The surface covered by this nanobody was a patch of strands and loops, rich in aromatic side chains with charged ones scattered among them. It belonged to a Sel1 repeat family protein from Pseudidiomarina donghaiensis. All structures and binding outcomes here came from computation rather than measurement.

Target sequence: MAEFYFQQAITNDDLASLKAYIEWLDYYVDTTHAKAFPYVLRAAKKNDPKSMGRMSDHYLKGIGTAVNYGAARDWAARAISAGLEDAENELVLALLMSTPPSSTHWYSYTQNTRGGKLYTASSANYGPMNLSGRRIQYVLNLTKYGSIQTQHYDDIIFPREYTNFVTAYKVDCSQRELQEIGYLLLNGDKLVYEALESGRWGWGKPDSTSTTSRLLQRICN

Starting nanobody: EVQLLESGGGLVQPGGSLRLSCAASGRTDIIFAQGWFRQAPGKGREFVATIVLFNGLLYYGDSVKGRFTISRDNSKNTAYLQMNSLRAEDTAVYYCAARVSYRGKINRPSDYDYWGQGTQVTVSS

Predicted complex (target, then binder):
């Protein structure tokens, strides 16, 4: 009976009715959130930033649709452009999943002092985008180790073994500054730890001898 | 445990320069970032500068941008703060600080785990 009233309301295709129906479906009908997909898509096409971010999550996780990392990326980027900063986490995940560490698209550009080789891939980049007075490129840095590693930066120590370390950046080539979005630990292609927190750090400049200085040289032609 | 040993403070005329050093010892392999805060009498600790070790990113407080330069010699586990164009308002105790935690804010004193004893910088004519 309640679904009948919502169905009648959304025939006018207005954003408020769509959002109300989505909440009703999620809460009362389908806790997997898959049934909401077509209505989230309609709301996102009406430029609702939260619905755009949710579209990215639908495609990233295959909820109500097949997994599609390209669509997840594009919807996350649209959400970011519409002011949803938290969608940067979805963008990073979409870039990583579309170009996992085993991909042949990664090209080495330097090596760190721990024996890790550092890589970039154009398929793991996104941009430029004009945000907050800056022209921003999203970039993943992949560090591959030849052996299992257990060290990580957080205070919480779990038995986490990883071979690949991914750092996500926003890059402003005109200012030659980077902002770290966070990092991800993978064992092979399997994600084992995620520390993404968009906006945590301010913009930093790479020291001239740093690996991030070399990253900028490759990204900012 | 990490121990931080500062040097290079002193008395300087306005417009002058000083270079602070901070040698890290002990478990230096766990240091995520190393830098400086300063504290003038009756004020809280103000962020001056830090360097993130693994990626080499440098961060500066707004009041010192363009005048101060942080650097690090990783072979000596020593950070340096080159302070140029010094002003009276730069007078403070300068504390070297290091953090092991990735989480939190780069410019927040409570997110730094190890502190030096401080060195006095006085800018006076």
């Amino acid at each position: 009976m309640a679904e009948f009233y919502f169905q009648q309301a959304i025939t006018n295709d207005d954003l408020a009715s769509l959002k109300a129906y989505i909440e009703w479906l999620d809460y009362y009908v389908d806790t997997t959130h898959a049934k909401a997909f077509p209505y989230v898509l309609r709301a996102a096409k009406k430029n609702d930033p939260k619905s755009m971010g949710r579209m990215s999550d639908h495609y990233l996780k295959g909820i109500g649709t097949a997994v599609n990392y390209g669509a997840a990326r594009d919807w996350a980027a649209r959400a970011i452009s519409a002011g949803l900063e938290d969608a940067e986490n979805e963008l990073v995940l979409a870039l990583l999943m579309s170009t996992p560490p085993s991909s042949t698209h990664w090209y080495s550009y330097t090596q760190n002092t721990r024996g890790g080789k550092l890589y970039t891939a154009s398929s793991a980049n996104y941009g430029p985008m004009n945000l907050s007075g800056r022209r921003i490129q999203y970039v993943l840095n992949l560090t591959k180790y030849g052996s299992i590693q257990t060290q990580h930066y957080d205070d919480i120590i779990f038995p986490r073994e990883y071979t690949n370390f991914v750092t996500a950046y926003k890059v402003d080539c005109s200012q030659r500054e980077l902002q770290e979005i966070g990092y991800l630990l993978l064992n092979g292609d399997k994600l084992v730890y995620e520390a993404l927190e968009s906006g945590r750090w301010g913009w930093g400049k790479p020291d001239s001898t740093s690996t991030t200085s070399r990253l900028l040289q490759r990204i900012c032609n | 445990e990490v121990q931080l040993l500062e040097s290079g403070g002193g008395l300087v005329q306005p417009g002058g320069s000083l270079r602070l050093s901070c040698a890290a010892s002990g478990r230096t392999d766990i240091i995520f970032a190393q830098g400086w805060f300063r504290q003038a009498p009756g004020k809280g600790r103000e962020f001056v500068a830090t360097i993130v070790l693994f990626n080499g990113l440098l961060y500066y407080g707004d009041s010192v941008k363009g005048r101060f330069t942080i650097s690090r010699d990783n072979s000596k586990n020593t950070a340096y703060l080159q302070m140029n164009s010094l002003r009276a308002e730069d007078t403070a105790v300068y504390y070297c600080a290091a953090r092991v935690s990735y989480r939190g804010k780069i410019n927040r004193p409570s997110d730094y785990d190890y502190w030096g004893q401080g060195t006095q910088v006085t800018v006076s004519s």

Numbering runs sequentially along each chain, and every residue numbered above 125 is the target's. Initially, the binder's CDR2 loop formed backbone hydrogen bonds with target Lys205 and Asp207, while all three CDR loops gathered around target Tyr153 and Trp201. Each round edited the current lead, meaning the best design so far.

In round 1, the G56P/Y59V/R103I variant lost a great deal of predicted strength against the starting design. It could not be placed reliably on the target. Previously, binder Gly56 had bonded to the backbone of target Asp207, Tyr59 had rested along Gly202 to Gly204, and Arg103 had formed a salt bridge with Asp154. Proline lacks a backbone NH and restricts the chain's shape, making it a plausible culprit, although any of the edits could have contributed.

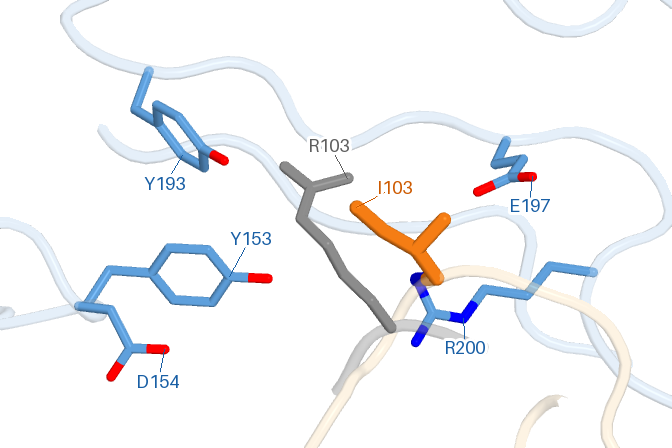
R103I is shown near target Asp154, Tyr193 and Arg200, with the old side chain gray, the new one orange and target residues blue. These views use one predicted model apiece and draw its polar contacts as dashes; some don't hold up in repeat predictions, and the text doesn't count them.

In round 2, predicted binding by F32I/F54R surpassed that of the starting design. Binder Phe54 had lain against target Tyr153 and Phe165; arginine kept the Phe165 contact and added a salt bridge to Glu180. Its long stem and charged tip probably suited this meeting of ring and acid, though its effect was not isolated. The smaller Ile32 retained target Tyr153 but let go of Trp201. Elsewhere, binder Gly104 gained a backbone hydrogen bond to Trp201, and Tyr102 lost its hold on Glu180. Both edits were carried forward.

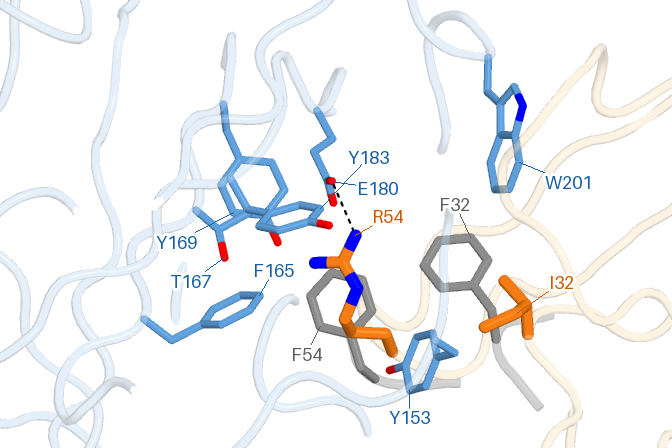
F32I/F54R is shown among target Tyr153, Phe165, Glu180 and Trp201.

Introducing R54S/L58M in round 3 brought a decline in computed binding. Serine, apparently too short, gave up target Phe165 and the Glu180 salt bridge. Binder Met58 preserved the backbone pairing with Lys205 and still touched Asp207, but lacked leucine's packing against Lys205 and Pro206. Neither edit was kept.

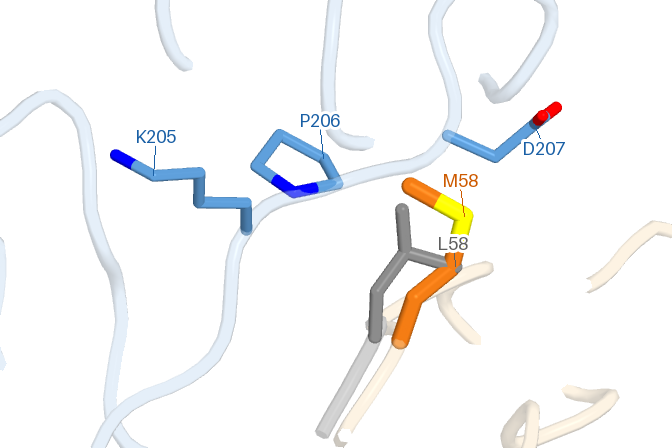
L58M is shown beside target Lys205, Pro206 and Asp207.

In round 4, the modelled interaction of L58T/R103S/I106L gained strength over the current lead. Binder Thr58 kept the backbone pairing and traded leucine's packing for a side-chain hydrogen bond to the backbone of target Lys205. A small hydroxyl-bearing residue may suit such an exposed strand edge. In CDR3, Ser103 only grazed target Asp155, by then arginine's salt-bridge partner, while Leu106 leaned on Trp201 as isoleucine had. All three edits were kept, their separate contributions unknown.

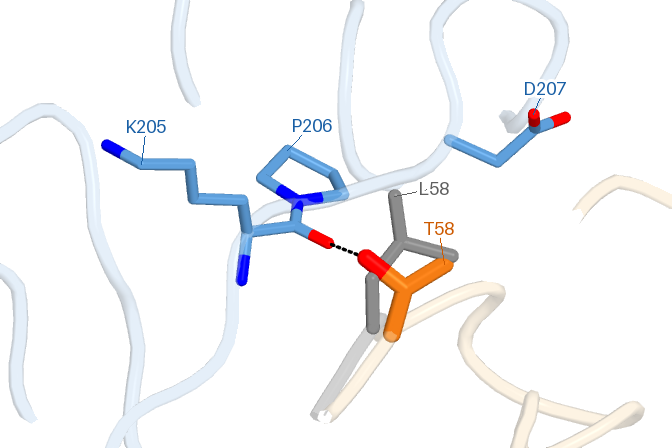
L58T is shown against target Lys205, Pro206 and Asp207.

In round 5, predicted binding by N55V/Y102R/G104R trailed that of the current lead. Binder Val55 touched target Tyr169 but could not replace asparagine's hydrogen bond to Glu180. Arg102 formed salt bridges with target Asp154 and Glu197, yet sat near positive Arg200 and lost tyrosine's contacts with Tyr153 and Trp201, along with its backbone bond to Arg200. Arg104 lost glycine's backbone bond to Trp201. The new charge pairs apparently did not repay these losses, and the variant was dropped.

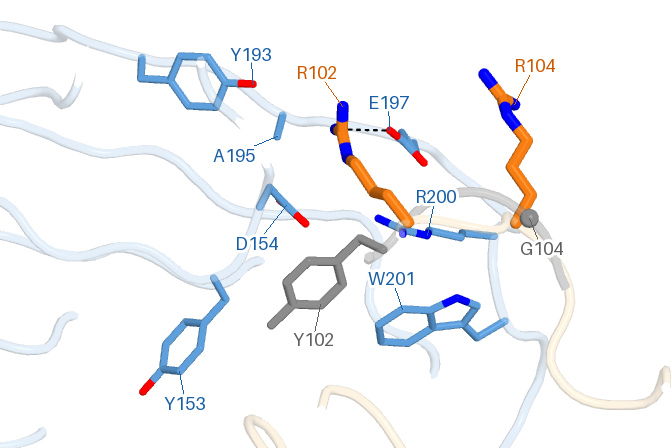
Y102R/G104R is shown near target Asp154, Glu197, Arg200 and Trp201.

Introducing Y102R/S110E in round 6 gave an improvement in predicted binding. This time binder Arg102 formed a salt bridge with target Glu180 and lay against Asp154, Tyr183 and Trp201. It also kept the backbone bond to Arg200, despite their like charges. Binder position 110 made no lasting contact as either serine or glutamate, so contacts could not explain any part it played. The contrast with round 5 suggested that an arginine's value depended on its neighbours. This variant became the current lead.

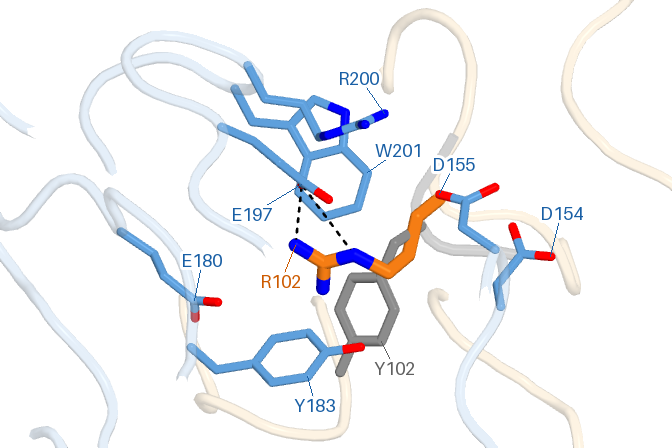
Y102R is shown among target Asp154, Glu180, Tyr183, Arg200 and Trp201.

In round 7, the computed interaction of N55H/L57W/V100L lost much strength against the current lead, which stayed in place. No dependable bound arrangement emerged. Binder Asn55 had sat against target Tyr169 while bonding to Glu180 and Thr212, and Leu57 had nestled against Leu178 and Pro206. Larger rings may have crowded these sites. Val100 had no persistent target contact to lose.

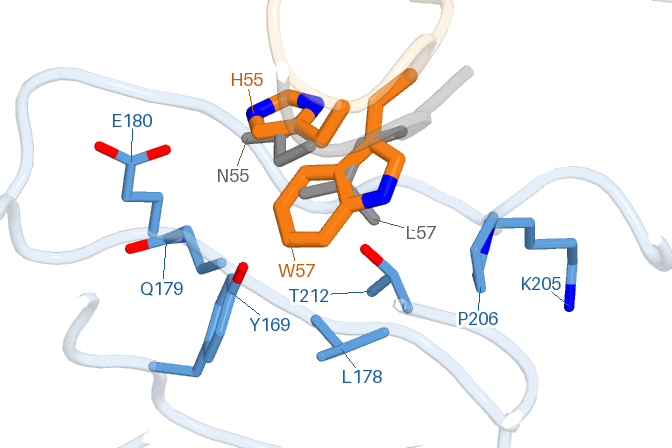
N55H/L57W is shown near target Tyr169, Leu178, Glu180 and Pro206.

In round 8, predicted binding by G56R/L57G/K105L fell far behind that of the current lead. The variant's position on the target was uncertain, leaving only the old contacts as clues. Arginine may have disturbed the backbone pairing of binder Gly56 with target Asp207, while glycine at 57 removed the side chain that had covered Leu178 and Pro206. Binder Lys105 had not steadily touched the target. The edits were discarded.

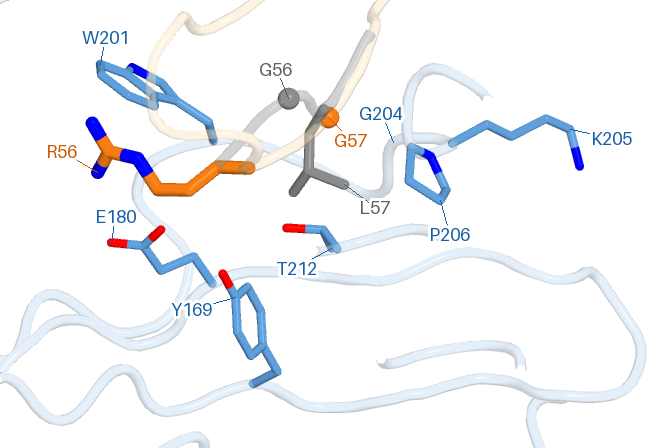
G56R/L57G, laid onto the earlier design's pose, is shown near target Tyr169, Lys205 and Pro206.

Introducing T58F/R102F in round 9 produced a steep decline in modelled binding, and the current lead stood. There was no trustworthy complex to inspect. Phenylalanine, however, could supply neither the hydroxyl that binder Thr58 had offered to target Lys205 nor the charge that Arg102 had offered to Glu180. Because tyrosine had fitted at 102 earlier, a ring there was unlikely to be the whole explanation.

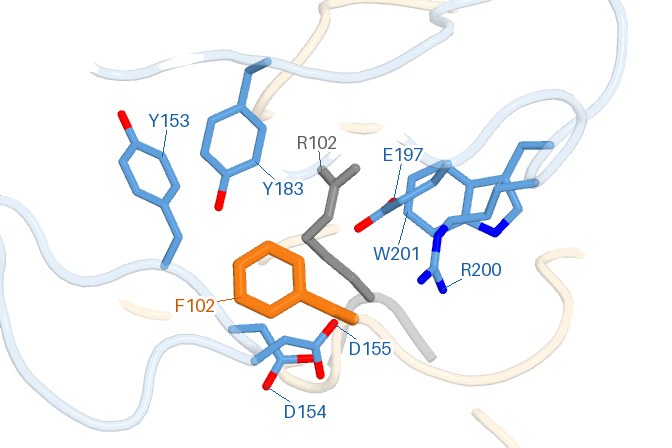
R102F, laid onto the earlier design's pose, is shown near target Asp154, Tyr183, Arg200 and Trp201.

In round 10, the interaction made by T58N/V100A was predicted to be far weaker than the current lead's. Binder Asn58 retained the backbone pairing with target Lys205 but lost threonine's side-chain bond and its packing on Asp207, suggesting that polarity alone was insufficient. Position 100 still made no steady contact, although shrinking it might have altered CDR3's shape. The contacts did not fully explain so large a drop, and neither edit was retained.

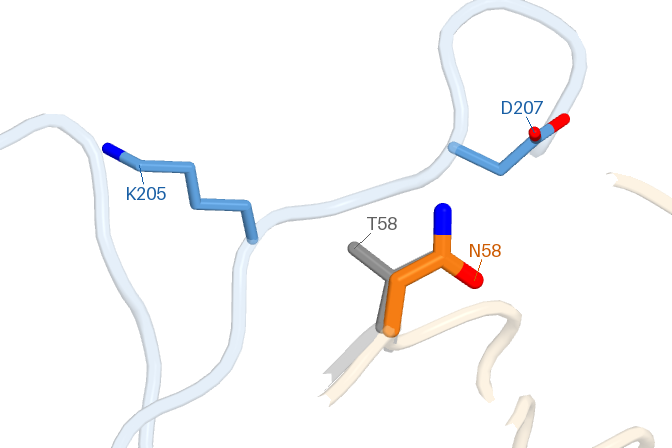
T58N is shown beside target Lys205 and Asp207.

In round 11, computed binding by T58I/S101A fell short of the current lead's. Isoleucine, branched like threonine, preserved the backbone pairing with target Lys205 and the contact with Asp207, but had no hydroxyl for the side-chain bond. Binder position 101 had no steady target partner before or after. The missing hydroxyl was therefore a likely, though unproven, cause, and the lead was unchanged.

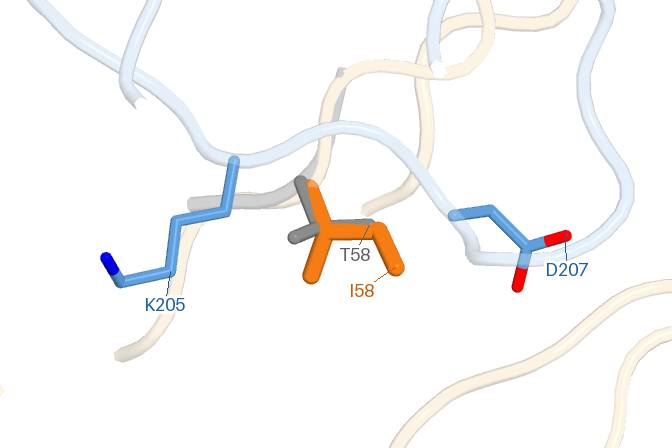
T58I is shown next to target Lys205 and Asp207.

Introducing R54S/S103R/L106I in round 12 lowered predicted binding. Binder Ser54 surrendered arginine's contacts with target Tyr153 and Phe165 and its salt bridge to Glu180. The other edits changed little locally: position 103 still only brushed target Arg200, and 106 still rested on Trp201. Binder Arg99 gained a Trp201 contact, but the loss at 54 probably outweighed it. The variant was set aside.

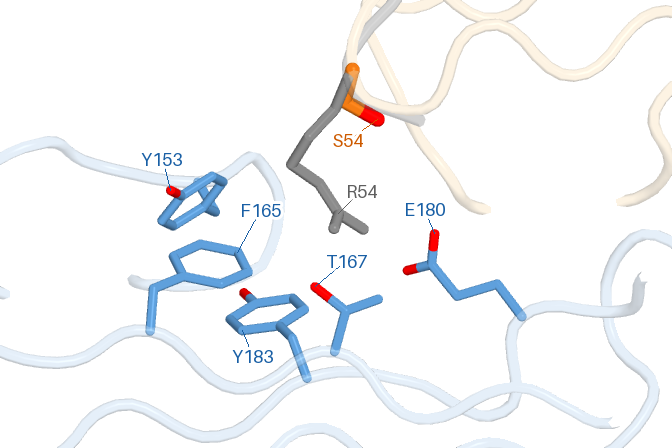
R54S is shown among target Tyr153, Phe165 and Glu180.

In round 13, the modelled interaction of R54A/Y59K weakened sharply against the current lead, and the edits were rejected. The binder found no reliable placement. Alanine removed the reach and charge of binder Arg54. Lysine replaced the Tyr59 side chain, which had lain against target Trp201, Trp203 and Gly204 while bonding to the Gly202 backbone. Stripping both sites together probably left CDR2 poorly anchored.

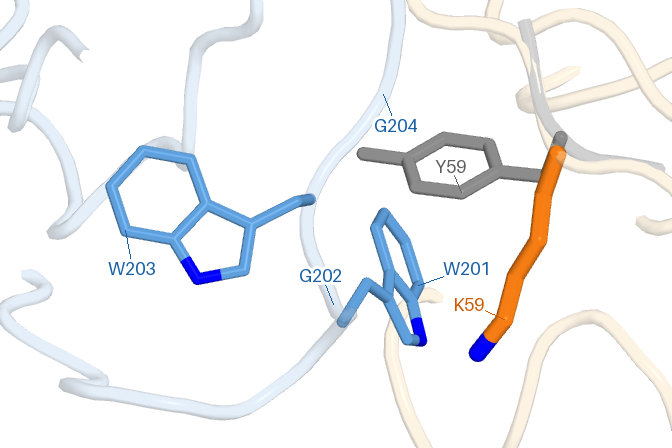
Y59K, laid onto the earlier design's pose, is shown along target Trp201 to Gly204.

In round 14, predicted binding by I51N/R54W lagged far behind that of the current lead. Binder Trp54 made broad contact with target Tyr153, Phe165 and Tyr183, but offered Glu180 a neutral hydrogen bond in place of a salt bridge. Asn51 exchanged packing on target Asp207 for a hydrogen bond, and binder Tyr59 lost its bond to Gly202. The lost charge, or a polar residue unsettling the base of CDR2, could have been responsible. Neither edit went forward.

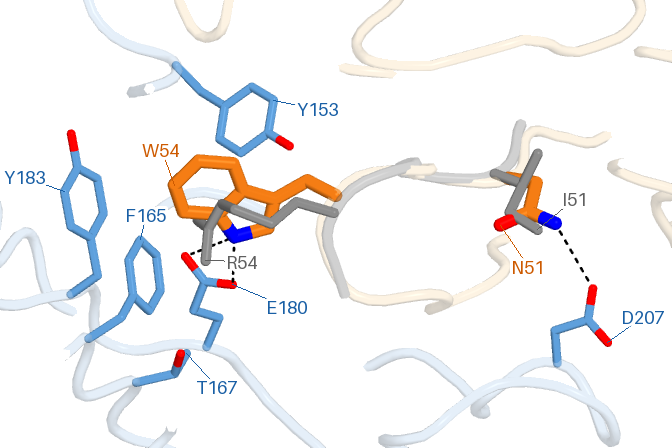
I51N/R54W is shown with target Tyr153, Phe165, Glu180, Tyr183 and Asp207.

Introducing G104V/K105L in round 15 led to a large decline in expected binding against the current lead. Binder Val104 kept the backbone bond to target Trp201, and position 105 remained without a steady partner, but nearby Arg102 no longer rested on Trp201. Valine permits fewer backbone shapes than glycine and may have strained the loop. These edits were also left behind.

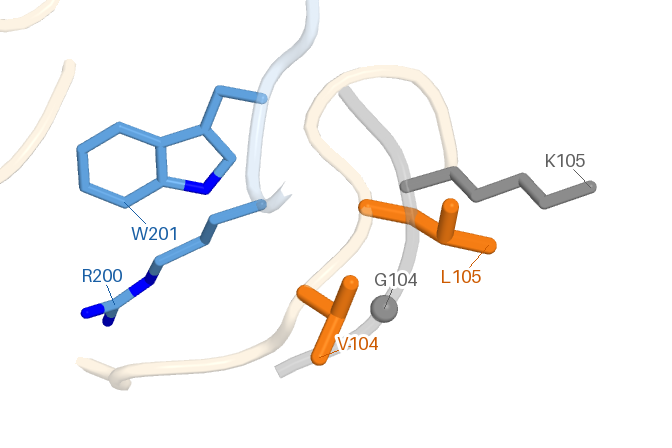
G104V/K105L is shown near target Arg200 and Trp201.

The best design overall came from round 6. It carried F32I/F54R/L58T/Y102R/R103S/I106L/S110E, had a confidently modelled interface, and was predicted to bind far better than the starting nanobody.

Final sequence: EVQLLESGGGLVQPGGSLRLSCAASGRTDIIIAQGWFRQAPGKGREFVATIVLRNGLTYYGDSVKGRFTISRDNSKNTAYLQMNSLRAEDTAVYYCAARVSRSGKLNRPEDYDYWGQGTQVTVSS

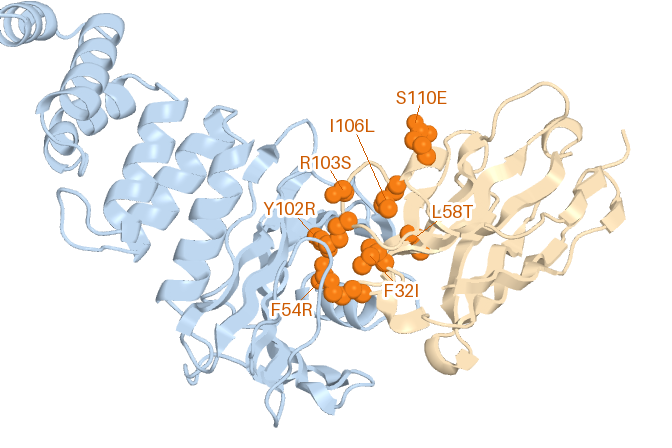
The whole final complex is shown with the target pale blue, the binder pale orange and the side chains that differ from the start as orange spheres.

Because edits always came in groups, preferences at single positions remained inferences. The predictions favored a binder that paired its CDR2 backbone with target Lys205 and Asp207, using glycine at 56, a medium-sized hydrophobic leucine at 57 and threonine's hydroxyl at 58. They favored long, positive side chains at binder positions 54 and 102, which reached target Glu180 while lying against aromatic rings, with Asn55 bonding to the same acid. Around target Trp201, they favored nonpolar residues at binder positions 32, 52 and 106, tyrosine at 59 and a flexible glycine at 104, whereas a salt bridge from 103 was dispensable. The changes to avoid, on these predictions, were shortening or neutralizing Arg54, replacing Gly56 or Gly104, greatly resizing Leu57, and giving up the Thr58 hydroxyl or the Tyr59 ring.